Side-chain preferences of a minibinder against an IrrE N-terminal-like domain

The target was an IrrE N-terminal-like domain-containing protein from Cytophagales, possibly a single domain of it. Its site combined nonpolar side chains from helices and strands with loops and exposed backbone available for hydrogen bonding.

The target sequence was: MSTNSLSFAFRQRCESIATEQRYLLKKLAFDPLPAIDLANILGAHLQSTEQIGIDVDALNELMGAQNWSAMLFGANPPMIIYRPDHSLARLESDLMHELAHILLKHPYGRYDPATGKISKNSQHEHEADYLGSCLQIPRRGMQWAAQLGLTIDQTALHFCASTQMVEWRSRMTGIRLL

The starting binder, of 64 residues, was: MKKKLSKEEKLLEILALAIYKVYGPESPEELKRVIEENGYQIEFADGRKKYPDIEIAKRVFEKR

Modelled complex:
């Protein structure tokens, strides 16, 4: 099942980071956290494909796939280009993943024009997935949902996350929803 | 007939377009300056690092 176990200490650090970012935005653990608000306090520039006037089909060809939602360009300050035509839940999780790289200070990927892929460190991707999930739905947010008797679907709607993300958070935290 | 841009050139142009929209430079030269001063470069798998150059900046202004 797990091929790259994240340490307990790292997972606790991710919960602390998520709490700190929410505190800076005056958000409690049960509040939804829009990724754009987090991007703003991190100083990252967000631009949609529509805002910059580019055809999503051109980006699909460039990336060799249609399953991307956001791209992080390294700089100071960072630039994130995103497509607005995927579901909001998917966009939020993809943005949180990229913002997690910024928060963890991961090096930026390298583009391979021969494959159309950005090379990535697999450990850093697992770390960014975990922190991104904490940013969307912190442990105390899962506790709140359980205390209120919310279903997986209700919790996903509240946090603007997929049901798969809520199920994953339930497994990672050990907090079962009813 | 216009030349087809390579994947590298397309990516650099997309980055330059995004920077144009954020910073609002008034000329291709100002766009290039903003790009370089803020470190907006792409690193490629072979280790090359490239900024959008002046020709890309000029194309951004032709498309606006």
């Amino acid at each position: 099942m797990s091929t790259n176990s994240l340490s307990f200490a790292f997972r606790q650090r991710c919960e602390s980071i998520a709490t700190e970012q929410r505190y800076l935005l005056k958000k409690l653990a049960f509040d939804p956290l829009p990724a754009i608000d987090l991007a703003n306090i991190l100083g990252a520039h967000l631009q949609s494909t529509e805002q910059i006037g580019i055809d999503v089909d051109a980006l699909n060809e460039l990336m060799g796939a249609q399953n991307w939602s956001a791209m992080l360009f390294g700089a100071n300050p960072p630039m994130i280009i995103y497509r607005p035509d995927h579901s909001l839940a998917r966009l939020e999780s993809d943005l949180m993943h990229e913002l997690a790289h910024i928060l963890l200070k991961h090096p930026y990927g390298r583009y391979d024009p021969a494959t159309g892929k950005i090379s990535k460190n697999s450990q850093h991707e697992h770390e960014a997935d975990y922190l991104g999930s904490c940013l969307q739905i912190p442990r105390r947010g899962m506790q709140w949902a359980a205390q209120l008797g919310l279903t997986i679907d209700q919790t996903a709607l509240h946090f603007c996350a997929s049901t798969q993300m809520v199920e994953w958070r339930s497994r990672m935290t050990g907090i079962r929803l009813l | 007939m216009k030349k087809k841009l390579s994947k590298e050139e397309k990516l650099l142009e997309i980055l330059a377009l995004a920077i144009y929209k954020v910073y609002g430079p008034e000329s291709p030269e100002e766009l290039k300056r903003v790009i370089e001063e803020n470190g907006y470069q792409i690193e490629f798998a072979d280790g090359r690092k490239k900024y959008p150059d002046i020709e890309i900046a000029k194309r951004v202004f032709e498309k606006r």

The binder's first helix lay against target residues including Ile52, Leu62, Phe73 and Met79, while its second helix, first strand and adjoining loops met the target around Asn76 and Tyr111. All structures, and all effects on binding, were computed rather than measured. Each candidate was made from, and compared with, the best design so far, termed the baseline. Throughout, substituted residues belong to the binder and their contact partners to the target.

The first candidate was K21R+Y23T+N38S. In the first helix, Lys21 had rested on Gln51 and Ile52 and Tyr23 had grazed His45 and Pro77; in the second, Asn38 had shared a backbone hydrogen bond with Asn76. Predicted binding dropped. Arg21 kept Ile52 and bonded to the Gln51 backbone, but Thr23 had no stable partner and Ser38 lost the Asn76 bond, losses that may have outweighed the gain.

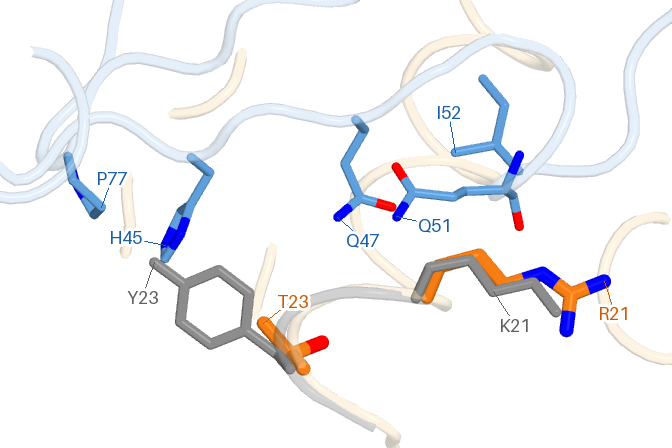
K21R and Y23T are shown near target His45, Gln51, Ile52 and Pro77, with old side chains gray, new ones orange and target residues blue. Only one of the repeated predictions is pictured each time, with dashes for its possible hydrogen bonds; a bond that most other predictions lack is treated as absent in the text.

L11E+A18S altered two first-helix residues: Leu11, which had contacted Leu62, Phe73 and Tyr111, and Ala18, which had sat against Ile52, Met79 and Ile81. With these substitutions, association was expected to weaken greatly. No reliable binding arrangement emerged. Burying a carboxylate and a hydroxyl among nonpolar groups was probably costly, although their effects could not be separated.

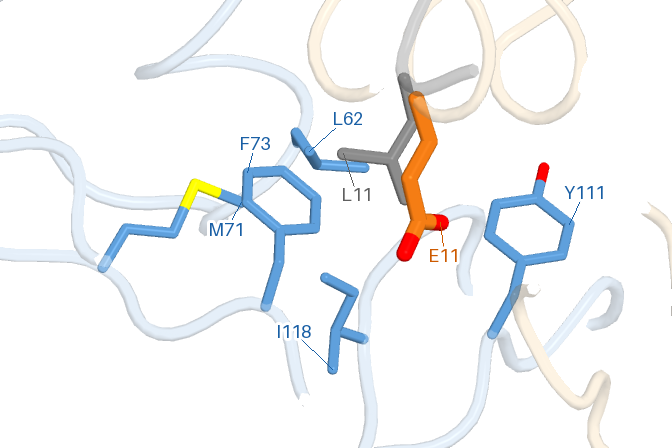
L11E is shown among target Leu62, Met71, Phe73 and Tyr111.

In L11V+Q41L+F44Y, the same leucine was replaced along with loop residue Gln41, which had brushed Gly74, and strand residue Phe44, which had leaned on Tyr111. The computed affinity trailed that of the baseline. Tyr44 added Pro113 and Leu41 remained peripheral, but Val11 retained only Leu62, suggesting that valine was too short to reach the target's aromatic rings.

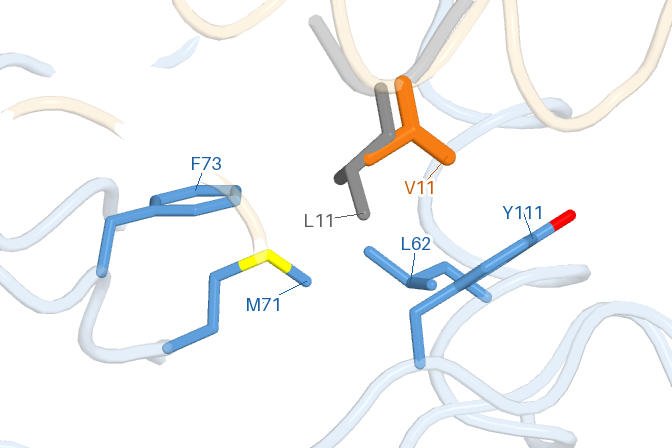
L11V is shown with target Leu62, Phe73 and Tyr111.

L17M+I19M+Y40F changed two marginal helix residues, Leu17 near Ile52 and Ile54 and Ile19 near Met79, together with loop residue Tyr40, which had touched Ala75 and Met79 and hydrogen-bonded to the Pro77 backbone. The variant was modelled as a compromised binder. Met17 engaged Ile52 and Met19 stayed marginal, while Phe40 lay against Asn76 and Pro77 without the hydrogen bond. Loss of the tyrosine hydroxyl was a plausible cause.

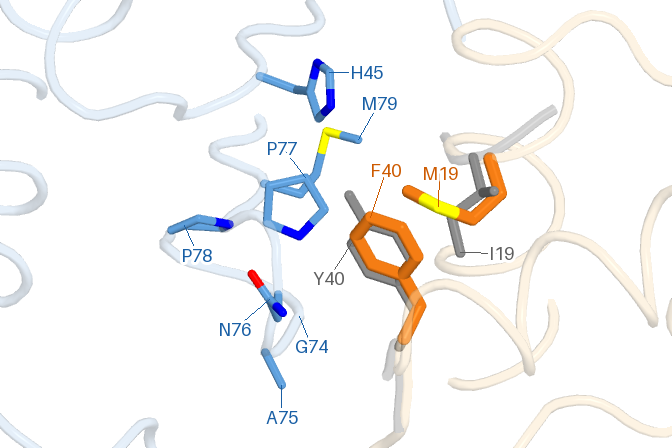
Y40F and I19M are shown beside target Ala75, Asn76, Pro77 and Met79.

Q41I+A45Y involved two loop positions: Gln41, at the edge of Gly74, and Ala45, which had touched Asp112 and paired its backbone with Tyr111. The combination was notable for severely impairing predicted binding. Ile41 remained peripheral, and Tyr45 kept both interactions and added Ser119, although binder Ile42 left target Phe73. The bulky ring may have disturbed the neighbouring strand, but the contacts hardly explained so large an effect.

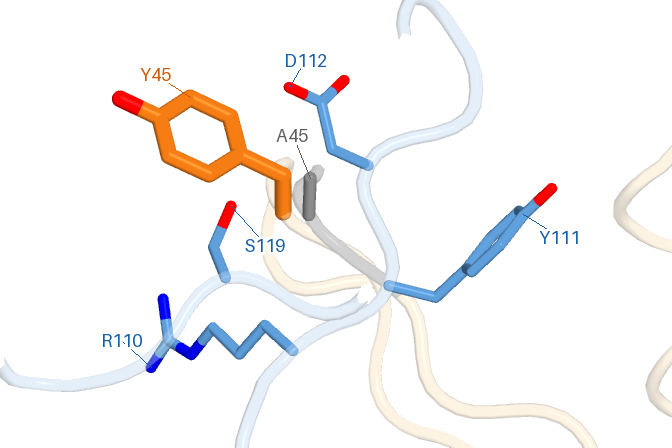
A45Y is shown with target Tyr111, Asp112 and Ser119.

I14V+Y23M+F44Q replaced helix residue Ile14, which had lain on Ile54 and Leu59, as well as Tyr23 near His45 and Pro77 and Phe44 on Tyr111. Modelled recognition of the target was much poorer than in the baseline. Val14 kept both partners and Met23 only skimmed Pro77, while Gln44 and binder Leu11 both lost their packing with target Tyr111. Removal of the aromatic ring at position 44 may have loosened that region.

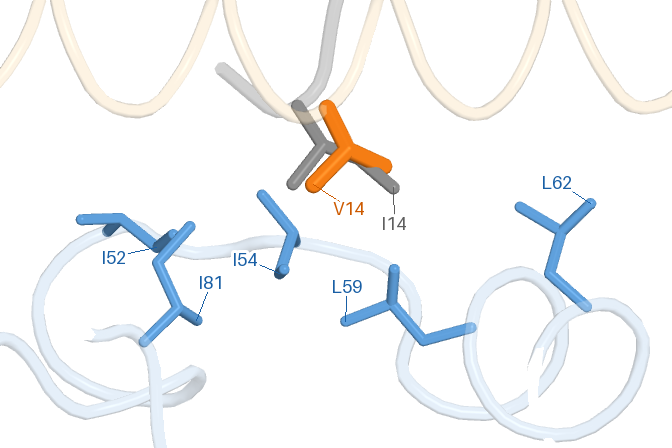
I14V is shown beside target Ile54, Leu59 and Leu62.

A18R+Y23K+G39S changed Ala18, enclosed by Ile52, Met79 and Ile81, together with Tyr23 and loop residue Gly39, which had lightly touched Gly74 and Ala75. Predicted binding fell sharply, and the binder could not be placed with confidence. A long, charged arginine seemed ill suited to the alanine's nonpolar niche, though the other substitutions could have contributed.

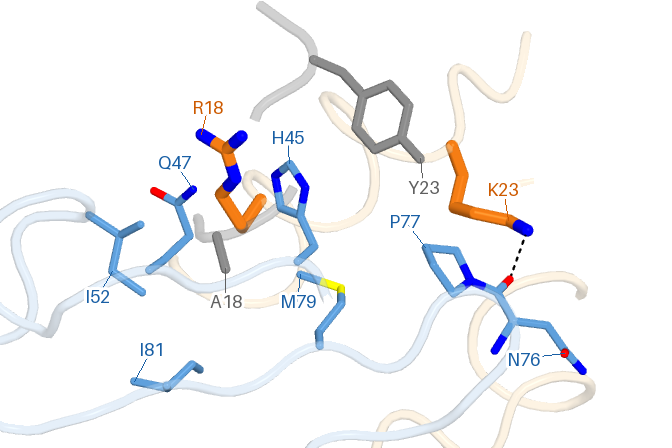
A18R and Y23K are shown near target His45, Ile52, Met79 and Ile81.

L11M+I14V acted on successive helical turns, where Leu11 had met Leu62, Phe73 and Tyr111, and Ile14 had met Ile54 and Leu59. With this pair, association was expected to strengthen, and the candidate became the baseline. Met11 and Val14 kept the same partners, so the contacts alone gave no explanation. Flexible methionine beside a smaller valine may have fitted the surface more comfortably.

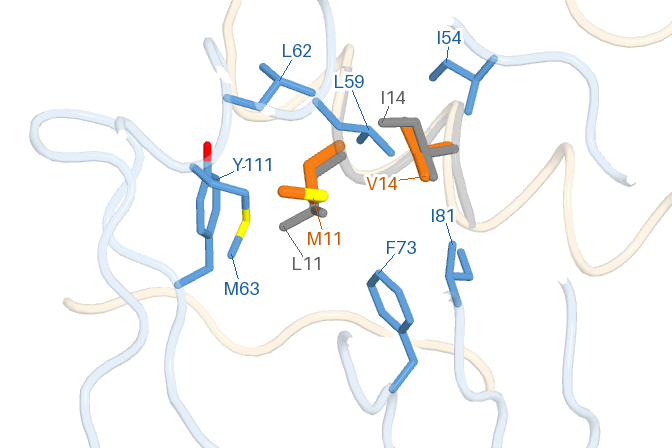
L11M and I14V are shown against target Ile54, Leu59, Leu62, Phe73 and Tyr111.

K7S+I19H+N38Q replaced first-helix Lys7, which had touched Leu62 and Pro113, along with Ile19 near Met79 and Asn38, the backbone partner of Asn76. The computed affinity lay far below that of the baseline. No dependable complex was obtained, leaving the cause uncertain. Shortening residue 7 could have removed packing, and a polar residue 19 could have unsettled the binder's own fold.

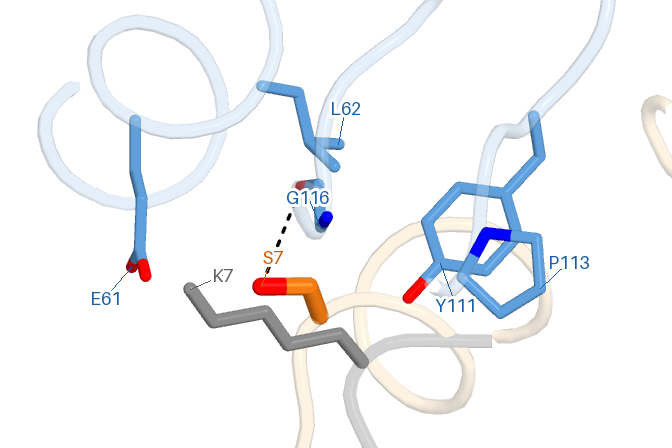
K7S is shown near target Glu61, Leu62 and Pro113.

In L15W+Q41H+F44G, helix residue Leu15 had rested on Phe73, Gln41 had grazed Gly74 and Phe44 had covered Tyr111. The variant behaved in prediction as a badly compromised binder. Trp15 kept Phe73 and His41 gained hydrogen bonds to Gly74, but Gly44 scarcely reached Tyr111, and binder Ala18 parted from target Met79. Crowding by tryptophan and a strand weakened by glycine were both plausible causes.

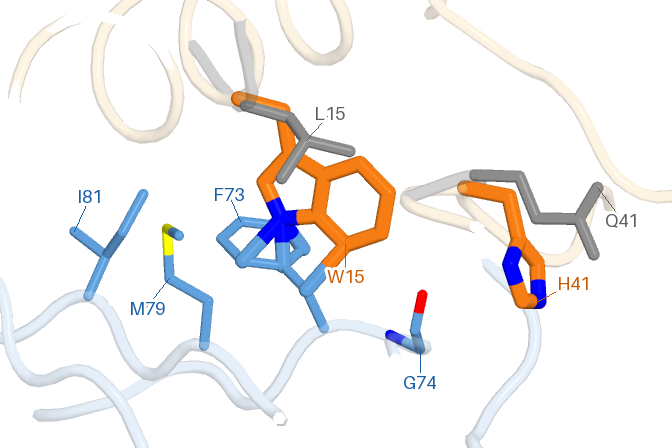
L15W and Q41H are shown with target Phe73, Gly74 and Met79.

L15F+A45K+G47L enlarged Leu15 on Phe73, Ala45 against Tyr111 and Asp112, and second-strand Gly47, which had brushed Arg110. This set was of interest because it greatly impaired modelled binding. The binder shifted: Phe15 still met Phe73 and Leu47 reached Tyr111, but Lys45 held no lasting contact, forfeiting the backbone bond. The added bulk probably did not fit the original arrangement.

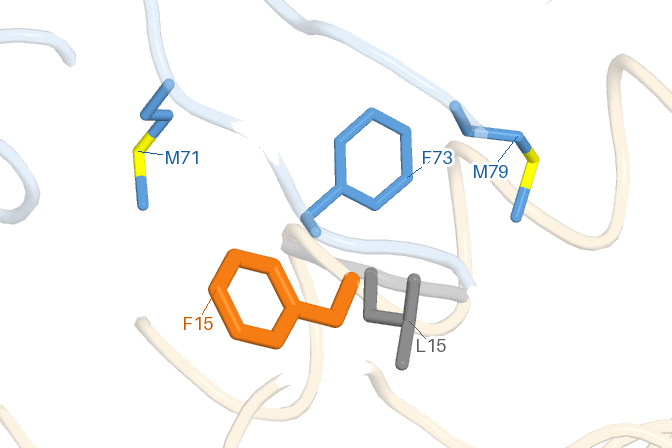
L15F is shown beside target Met71, Phe73 and Met79.

L15I+Y40H+I42K substituted Leu15 and strand residue Ile42, both partners of Phe73, and Tyr40, which had bonded to Pro77. Predicted recognition was far poorer than in the baseline, and no trustworthy placement was found. A charge beside the target's phenyl ring was a likely liability, and histidine may have been too short to replace the tyrosine.

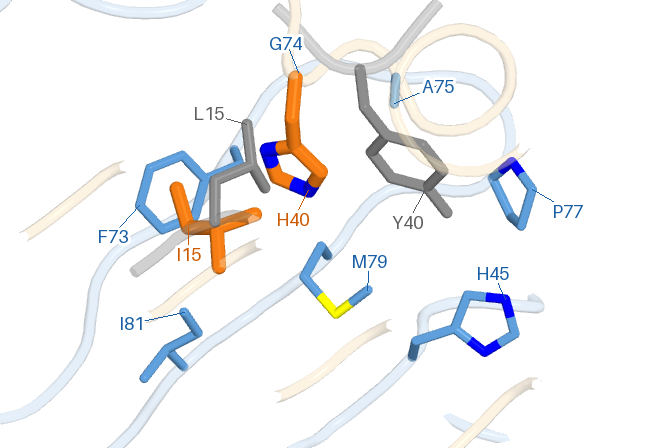
Y40H and L15I, with the variant superimposed on the earlier design's pose, are shown near target Phe73, Pro77 and Met79.

L17M+I19V+N38H changed Leu17 and Ile19, in slight contact with Ile52 and Met79 respectively, and Asn38, paired with the Asn76 backbone. Predicted binding rose, and all three substitutions entered the baseline. Met17 settled on Ile54, Val19 stayed marginal, and His38 kept the backbone pairing while adding a hydrogen bond to the Asn76 backbone. Either new interaction could have helped, although L17M had also appeared in a less favourable combination.

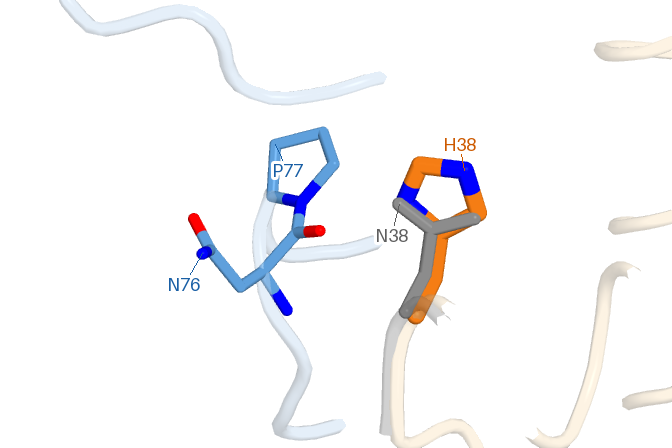
N38H is shown with target Asn76 and Pro77.

K3R+K7R+E43N involved loop residue Lys3, which had no stable partner, Lys7 on Leu62 and Pro113, and strand residue Glu43, which had formed a salt bridge with Arg110 and a backbone bond with Tyr111. Association was expected to persist essentially unchanged, so the baseline was retained. Arg3 stayed free, Arg7 bonded to the backbones of Glu61, Pro113 and Ala114, and Asn43 lost only the salt bridge. These polar changes perhaps mattered little or cancelled out.

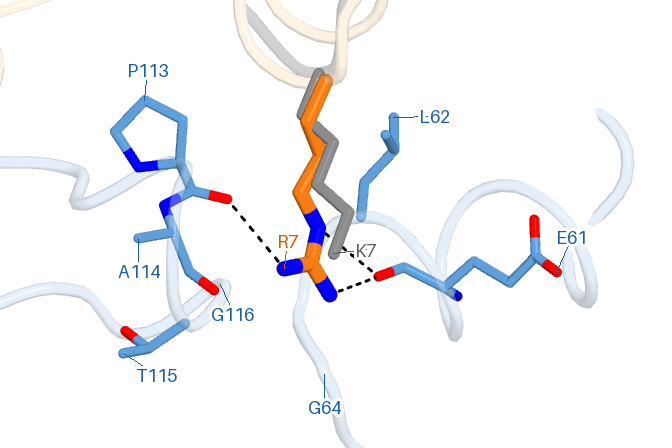
K7R is shown beside target Glu61, Leu62, Pro113 and Ala114.

Q41T+E43N replaced Gln41, on the fringe of Gly74, and Glu43, the salt-bridge partner of Arg110. The computed affinity roughly equalled that of the baseline, which was kept. Thr41 only skimmed Phe73 and Gly74, while Asn43 preserved the Arg110 packing and the Tyr111 backbone bond. The charge pair therefore appeared dispensable.

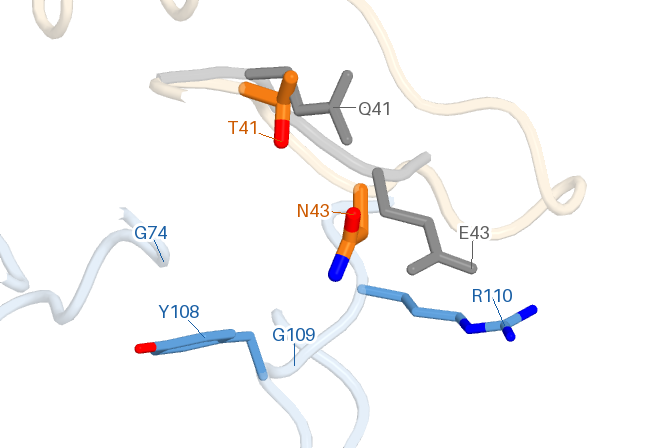
E43N and Q41T are shown near target Gly74 and Arg110.

E8M+K10F made two charged helix positions nonpolar; Glu8 had touched Pro113, and Lys10 had lain along Leu62. The variant was modelled as a weaker binder. Met8 kept Pro113, whereas Phe10 moved onto Ala58 and Leu59, and binder Val14 lost target Leu59. The new ring may have displaced existing packing rather than adding to it.

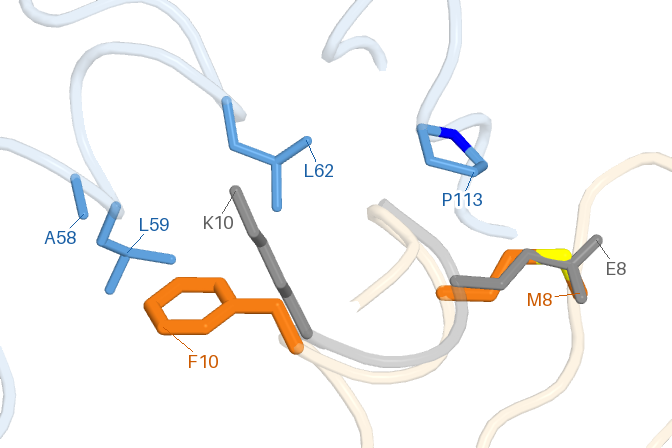
K10F and E8M are shown with target Ala58, Leu59, Leu62 and Pro113.

K7I+M17W altered Lys7, against Leu62 and Pro113, and Met17, against Ile54. The pair drew attention for a large loss of predicted binding. Ile7 met Leu62, Ala114 and Thr115, and Trp17 spanned Ile52 and Ile54, but binder Met11 lost target Leu62 and Phe73, and binder Ala45 lost target Asp112. Gains at the rim apparently came at the expense of the centre.

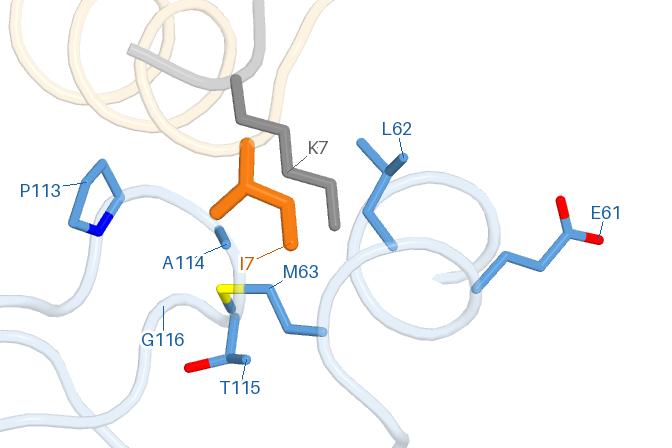
K7I is shown beside target Leu62, Pro113, Ala114 and Thr115.

K32A+I42V+E43N changed second-helix Lys32, which had no persistent target contact, Ile42 on Phe73, and Glu43 beside Arg110 and Tyr111. Modelled recognition improved over the baseline, and all three substitutions were kept. Ala32 remained free of the target, Val42 retained Phe73, and Asn43 again shed only the salt bridge. Binder Tyr40 moved from target Ala75 to Gly74, with which binder Gln41 gained a backbone hydrogen bond. The smaller valine may have let this loop settle closer, though no candidate isolated it.

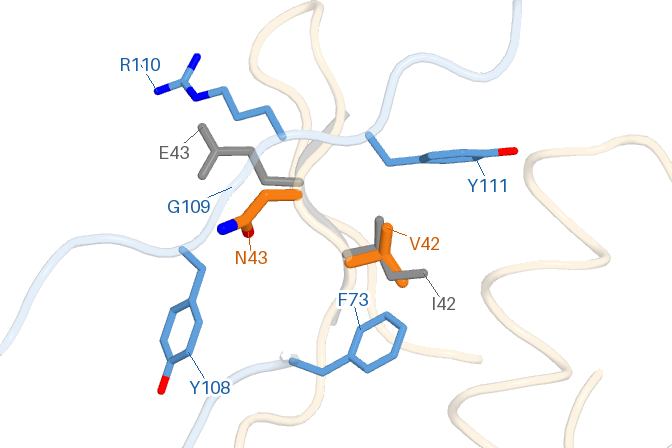
E43N and I42V are shown with target Phe73, Arg110 and Tyr111.

This candidate was the best overall, carrying L11M+I14V+L17M+I19V+K32A+N38H+I42V+E43N. Its interface was confidently modelled, and its predicted binding was far better than that of the starting design.

Its sequence was: MKKKLSKEEKMLEVLAMAVYKVYGPESPEELARVIEEHGYQVNFADGRKKYPDIEIAKRVFEKR

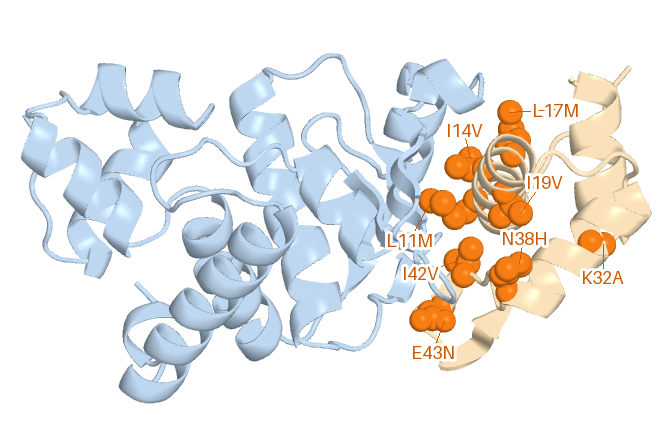
The whole final complex is shown with the target pale blue, the binder pale orange and side chains that differ from the start as orange spheres.

Taken together, the predictions favoured a helix presenting closely fitted nonpolar side chains, although each preference was inferred from combined substitutions. On the binder, these were methionine at 11 against target Leu62, Met71, Phe73 and Tyr111; valine at 14 and methionine at 17 against target Ile54; leucine at 15 on target Phe73; and a small alanine at 18 among target Ile52, Met79 and Ile81. Binder Val22 extended this surface but was never varied.

Beside the helix, the predictions favoured hydrogen bonds to the target backbone, from binder His38, Tyr40 and Gln41 to target Asn76, Pro77 and Gly74 respectively, and from binder Asn43 and Ala45 to target Tyr111. A compact nonpolar residue at binder position 42 and phenylalanine at 44 completed the packing, while a negative charge at 43 appeared unnecessary. The predictions disfavoured combinations that placed charge at binder positions 11, 18 or 42, shortened 11, introduced large side chains at 15 or 45 or aromatic rings at 10 or 17, or removed the hydroxyl of Tyr40 or the ring of Phe44. Additional peripheral contacts offered little when the central packing was disturbed.